Side-chain swaps in an antibody Fv against a tetratricopeptide repeat protein

Our target is a tetratricopeptide repeat protein from Cystobacterineae: MSLRKDFIERAIEQFVAAIASILRARKEKRYGDARALIRETALSVLGMEYGTLTLADAESTSRLLGTHARVRMLARLVREDGELMREQGDPLTADSRFLLALELYLEAVSLGLNPDTEDATAIAELRGVTDPAALSERHQRMLAQA

Our starting Fv has heavy (HC) and light (LC) chains, each numbered sequentially: VH: QVQLQESGPGLVKPSETLSLTCTVSGFSISDANNHWVRQAPGKGLEWLGVIFPSGLTTYNTPFTSRLTISVDTSKNQFSLKLSSVTAADTAVYYCARGKDGAFDHWGQGTLVTVSS VL: EIVLTQSPDFQSVTPKEKVTITCRASQSVEDDLHWYQQKPDQSPKLLIKHASTLVSGIPSRFSGSGSGTDFTLTINSLEAEDAATYYCQQGLIKRSTFGQGTKLEIK

Structure prediction before any mutation:
Amino acid sequence: MSLRKDFIERAIEQFVAAIASILRARKEKRYGDARALIRETALSVLGMEYGTLTLADAESTSRLLGTHARVRMLARLVREDGELMREQGDPLTADSRFLLALELYLEAVSLGLNPDTEDATAIAELRGVTDPAALSERHQRMLAQA
Amino acid sequence: QVQLQESGPGLVKPSETLSLTCTVSGFSISDANNHWVRQAPGKGLEWLGVIFPSGLTTYNTPFTSRLTISVDTSKNQFSLKLSSVTAADTAVYYCARGKDGAFDHWGQGTLVTVSS
Amino acid sequence: EIVLTQSPDFQSVTPKEKVTITCRASQSVEDDLHWYQQKPDQSPKLLIKHASTLVSGIPSRFSGSGSGTDFTLTINSLEAEDAATYYCQQGLIKRSTFGQGTKLEIK
Repeated sequence: MSLRKDFIERAIEQFVAAIASILRARKEKRYGDARALIRETALSVLGMEYGTLTLADAESTSRLLGTHARVRMLARLVREDGELMREQGDPLTADSRFLLALELYLEAVSLGLNPDTEDATAIAELRGVTDPAALSERHQRMLAQA
Repeated sequence: QVQLQESGPGLVKPSETLSLTCTVSGFSISDANNHWVRQAPGKGLEWLGVIFPSGLTTYNTPFTSRLTISVDTSKNQFSLKLSSVTAADTAVYYCARGKDGAFDHWGQGTLVTVSS
Repeated sequence: EIVLTQSPDFQSVTPKEKVTITCRASQSVEDDLHWYQQKPDQSPKLLIKHASTLVSGIPSRFSGSGSGTDFTLTINSLEAEDAATYYCQQGLIKRSTFGQGTKLEIK
């Protein structure tokens, strides 16, 4: 196994463990812990502050991250962040996060992600809670071609 | 119920590594943020670092080159190693459970003296 | 780094009187500010979490208030057993910090 593959596999394993911990914290209503885990996971696995990654549009962020695997990881973190905001009674922030997550999943697909069942389910759920008119023109075209 | 207990040598020589273990019961270390805090004699509390349920660690800035926090989930334990110690590292060391930013349960603390 | 500054450093107080301890943060911590009591040779004990939430089992004479940068711990009618050192702590997990402490003694 090449050194590049070993680094990628370790990052994926770390990410999977982090998601499990985030989901448990949310289920237990430890929202501060869940948010902290999202921020620390982005820094550790993607090498950048979560706040920085979510300030830019999805296309710019996708370019910065460079691979569909890293874009997909961010899409998942942003989706979980949206769930935390919704459960804490901040639906406007939650909707903004769900929109960004959907756009990031679309960017990952355009970079070559072959969606598995979980990805397809996530995209479908995000489409169900997102106003199509709120998507950028780029992402509206991506949905029309899918 | 929830309990944390520090263990390890009470005397460490200068330049060596201070090594402590926190044994927890009443919760799984995989379900909490697990912290180390110390207090030099007559001084205030100083946060050292945390290990998250994911295995990720964050250390207080002065300790980033000397501090390692690790877990042993099979024993429900987490550990601290502080290398290259000096007399300034003499303190009572506490382990603590973090929940949403607060430390809701603490160990009893263990005094570690760095002396030749 | 978020610096927490407590005031006063030390206070000698008479039983049954009201005691106020302040904590000022160098930048906003929202409500992520917690208070601890530490008696000699004991571990710290959490009193107040998230600025104002009294922890179960803590006497109701303790209360907390504030948000952002300015926080207050109040002991409404001091008991002799309240002689201790009190710390504020901000809960940003990356770099949690403590105030320098406030020692209360019984006059």

All the structures and binding outcomes here are computed predictions, and none has been measured.

We begin with HC F52L/L56D, and with these swaps applied, predicted binding is much reduced. In the starting design, our reference for now, HC F52 rests against target L37 and E40, and HC L56 against target Q14, E40 and T41. The variant has no reliable pose. Losing the ring could cost packing, and aspartate could repel target E40, but we cannot separate the two.

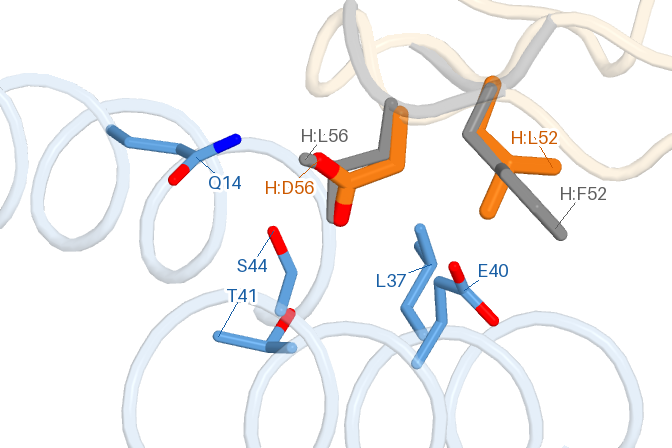
HC F52L/L56D is overlaid on the reference pose near target L37, E40 and T41, with old side chains gray, new ones orange and target residues blue. Only one of the repeated predictions is pictured each time, with dashes for its possible hydrogen bonds; the text counts only contacts that most of the models share.

The next trial, LC K94G, is predicted to show far weaker binding than the reference. This lysine has no steady target contact, and the variant cannot be placed confidently, so the contacts do not explain the loss. Perhaps glycine loosens the loop.

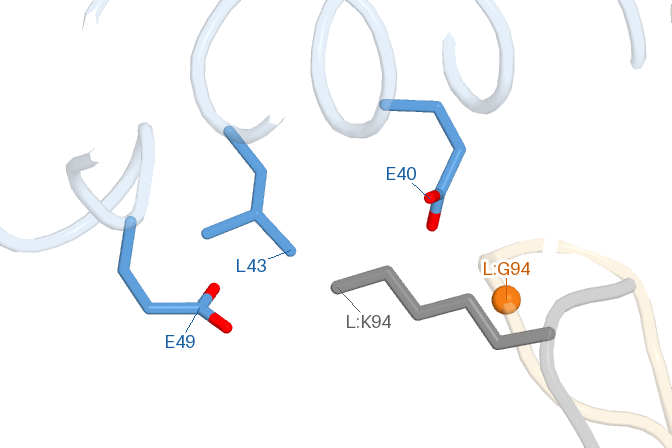
LC K94G is shown with target E40, L43 and E49.

For HC D31R/K99Y, the prediction is a large affinity loss. In the reference, HC D31 forms a salt bridge with target R24, and HC K99 lies against target R30. Arginine would turn that bridge into a meeting of positive charges, though with paired swaps and no dependable pose, the blame stays unassigned.

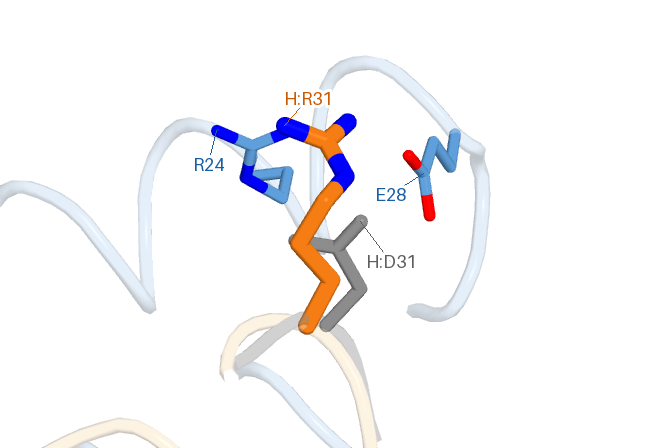
HC D31R is overlaid on the reference pose beside target R24 and E28.

For the binder carrying HC N33F/D100G, modelled association is strongly disfavored. HC N33 normally hydrogen-bonds to target D33, while HC D100 touches target R30 and hydrogen-bonds to the backbone of target G32 and D33. The variant's placement is uncertain, but neither phenylalanine nor glycine can supply a side-chain hydrogen bond.

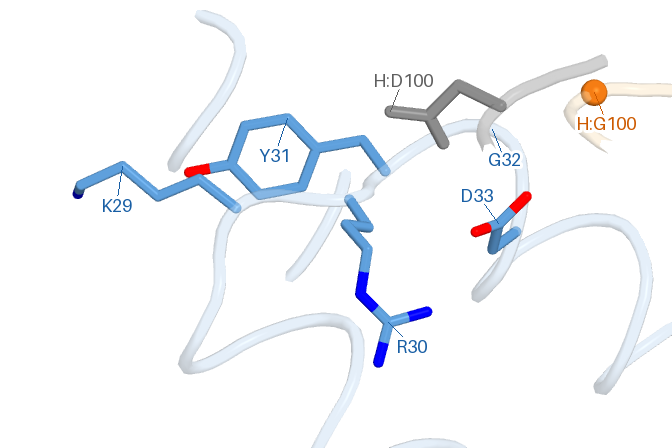
HC D100G is shown with target R30, G32 and D33.

The HC N33H/F52E mutant is expected to bind far less avidly than the reference, and it finds no convincing pose. Histidine may not reproduce the hydrogen bond to target D33, and glutamate would put a negative charge where a ring meets target L37 and E40. Either could hurt.

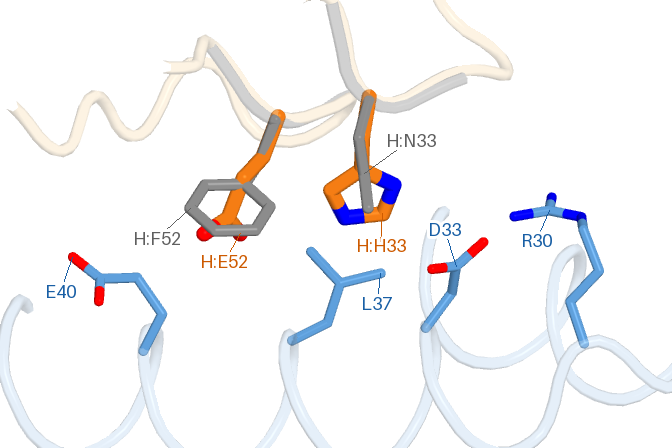
HC N33H/F52E is overlaid on the reference pose near target D33, L37 and E40.

With HC S54Y/D100E applied, predicted binding is roughly maintained. Where serine touches target A18, tyrosine reaches target A17, A20, S21 and R24, hydrogen-bonding to that arginine. Glutamate preserves the bonds to the backbone of target G32 and D33, while HC L56 loses contact with target E40. The added contacts bring no clear net benefit, so we keep the reference.

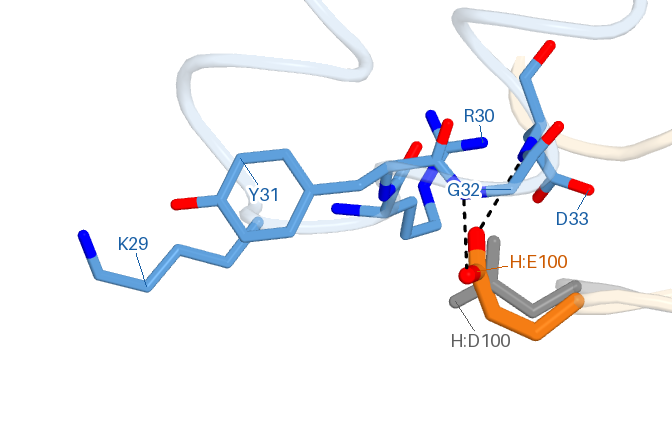
HC D100E is shown with target R30, G32 and D33.

The HC T58N/D100Q variant is expected to show much weaker binding. HC T58 hydrogen-bonds to target E40 in the reference, and asparagine may miss that geometry. Glutamine resembles the glutamate we just saw but lacks its charge, hinting that the backbone at target G32 and D33 prefers a carboxylate. Without a trustworthy pose, both ideas remain inferences.

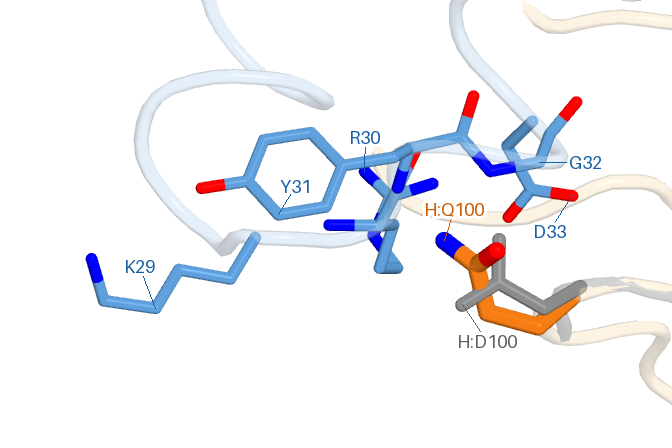
HC D100Q is overlaid on the reference pose beside target R30, G32 and D33.

HC K99Y on its own gives a large predicted affinity loss. The lysine lies along target R30, and although the variant's pose is unresolved, a broad, rigid ring may fit poorly there. This swap alone could therefore account for the earlier HC D31R/K99Y result.

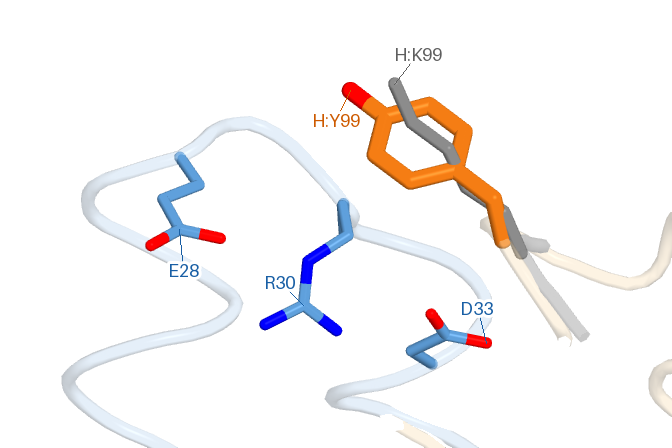
HC K99Y is shown with target E28, R30 and D33.

For the binder carrying HC P53H/S54L, computed association is heavily disfavored. HC P53 only grazes target S21 and L37, and HC S54 sits against target A18. No reliable pose emerges. Since an earlier variant accommodates tyrosine at HC 54, bulk there is an unlikely explanation by itself, and histidine at HC 53 may crowd the helix.

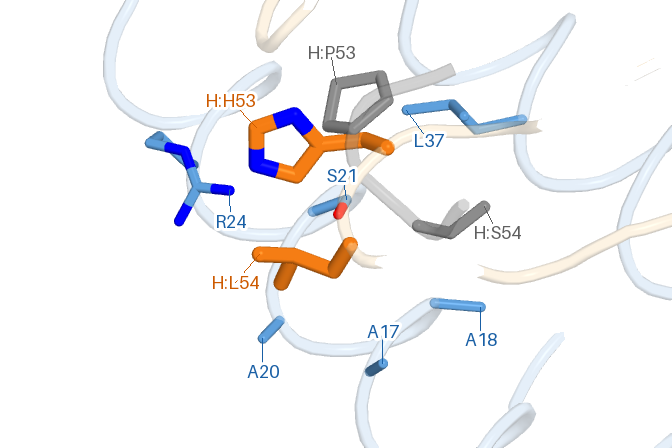
HC P53H/S54L is shown with target A18, S21 and L37.

The HC G98A/G101N mutant is predicted to bind much less avidly than the reference. Both glycines merely brush target D33, and the variant has no settled pose, so contacts tell us little. The loop around HC D100 may need their small size or backbone freedom.

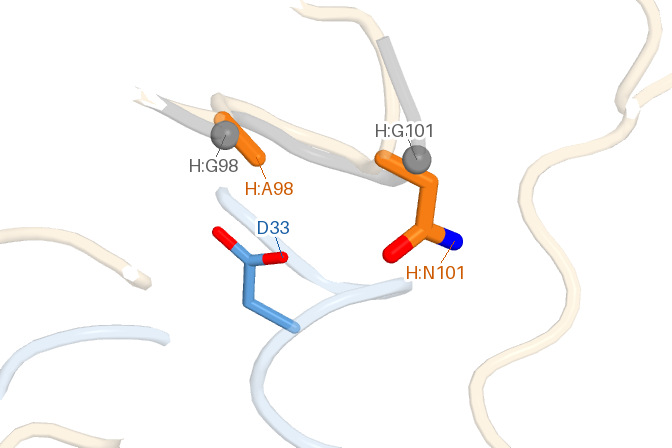
HC G98A/G101N is overlaid on the reference pose near target D33.

With HC F52Y/LC I93N applied, modelled binding is enhanced. Tyrosine keeps the ring against target L37 and E40 and adds a hydroxyl. LC N93 lightly touches target R39, whereas isoleucine has no steady partner. More polar groups may suit this charged surface, but these small contact changes cannot tell us which swap helps. We carry both forward in the new reference.

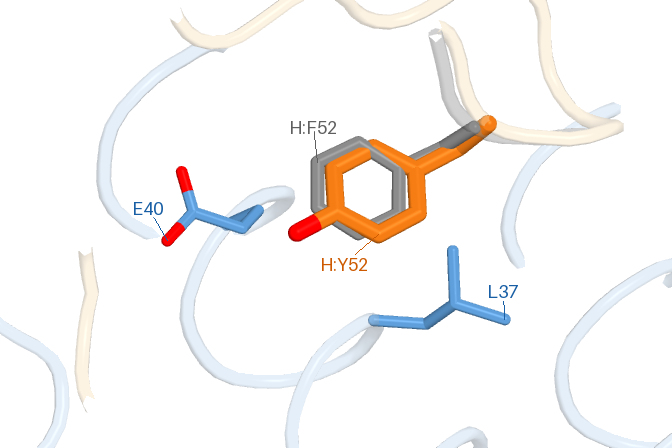
HC F52Y is shown with target L37 and E40.

The HC S54T/D100N variant is predicted to show far weaker binding than this reference. There, HC S54 touches target A17 and A18, and its backbone hydrogen-bonds to target S21. Threonine adds a branch at that spot, while asparagine removes the charge facing the backbone of target G32 and D33. With no dependable pose, either remains suspect.

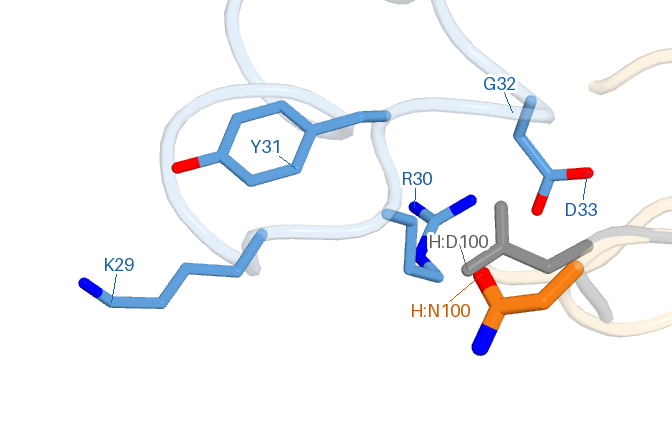
HC D100N is overlaid on the reference pose beside target R30, G32 and D33.

For HC K99I, the prediction is an affinity gain. Lysine packs against target R30 but brings its own positive charge close to the arginine. Isoleucine keeps the contact and probably relieves the repulsion. Remember that tyrosine also removes the charge yet fares badly in the starting design, so shape seems to matter too. HC I99 joins the reference.

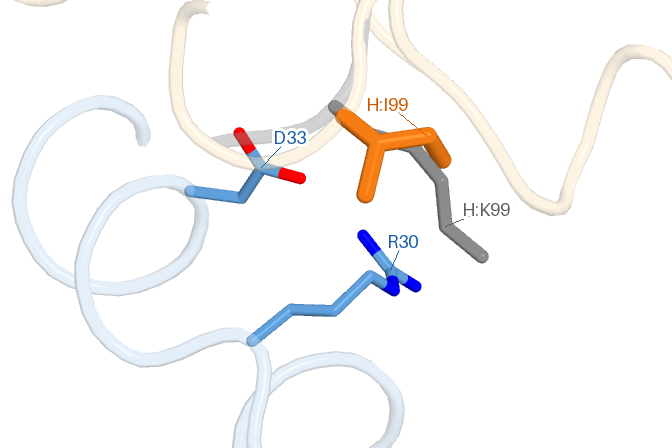
HC K99I is shown with target R30 and D33.

For the binder carrying HC L56K/D100T, predicted association is strongly disfavored. Lysine replaces a hydrophobic contact with target Q14, E40 and T41, and threonine removes the carboxylate facing target G32 and D33. The variant cannot be placed reliably, and either change could be responsible.

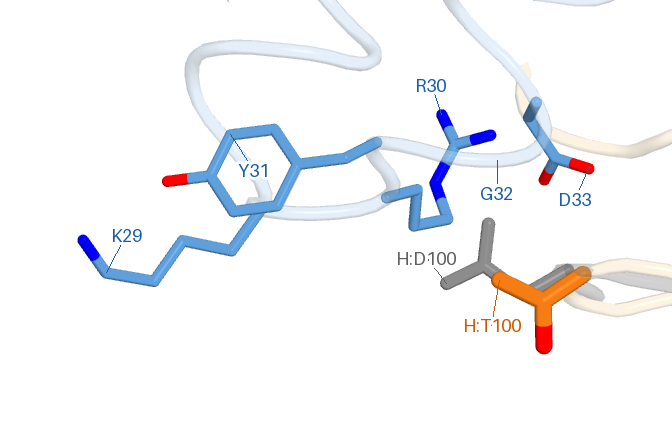
HC D100T is overlaid on the reference pose beside target R30, G32 and D33.

The HC P53S/L56I mutant is expected to bind far more avidly than the reference. Where proline scarcely reaches target S21, serine hydrogen-bonds to it. Isoleucine keeps leucine's contacts with target E40 and T41 and trades target Q14 for S44. The new bond and the shifted packing may both contribute, and we carry the pair forward.

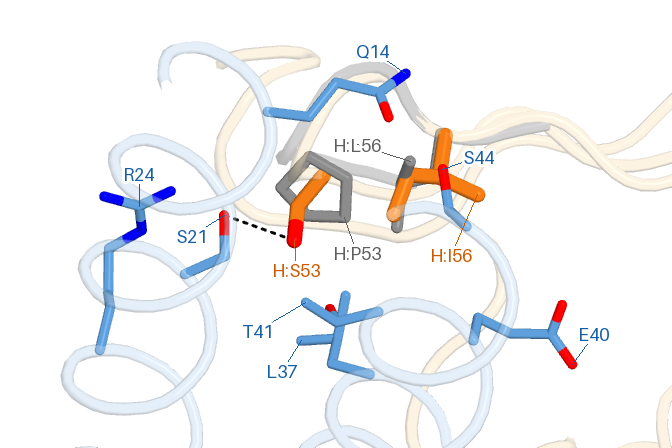
HC P53S/L56I is shown with target S21, E40, T41 and S44.

That leaves HC F52Y/P53S/L56I/K99I with LC I93N as our top-ranked design, predicted to bind far better than the start: VH: QVQLQESGPGLVKPSETLSLTCTVSGFSISDANNHWVRQAPGKGLEWLGVIYSSGITTYNTPFTSRLTISVDTSKNQFSLKLSSVTAADTAVYYCARGIDGAFDHWGQGTLVTVSS VL: EIVLTQSPDFQSVTPKEKVTITCRASQSVEDDLHWYQQKPDQSPKLLIKHASTLVSGIPSRFSGSGSGTDFTLTINSLEAEDAATYYCQQGLNKRSTFGQGTKLEIK

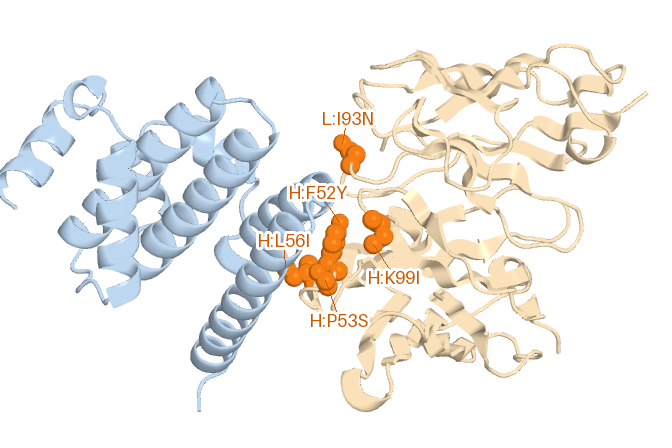
The whole final complex has the target in pale blue, the binder in pale orange and side chains that differ from the start as orange spheres.

So what does this target want? Along its helices, the predictions favor an aromatic ring at HC 52 against target L37 and E40, a small hydrogen-bonding residue at HC 53 for target S21, and a branched hydrophobe at HC 56. Beside target R30, they favor an uncharged aliphatic residue at HC 99. At HC 100 they appear to favor a carboxylate for the backbone of target G32 and D33, despite the nearby negative charge, although that position never changes alone.

The confidently modelled final interface also keeps hydrogen bonds from HC N33 to target D33 and from HC T58 to target E40. Salt bridges join HC D31 to target R24, LC E30 to target R35, and LC K94 to target E49.

The predictions argue most directly against tyrosine at HC 99 and glycine at LC 94. More tentatively, from paired swaps, they discourage neutralizing HC 100, removing the ring at HC 52, charging HC 56, or enlarging HC 33, HC 53 and the glycines at HC 98 and 101.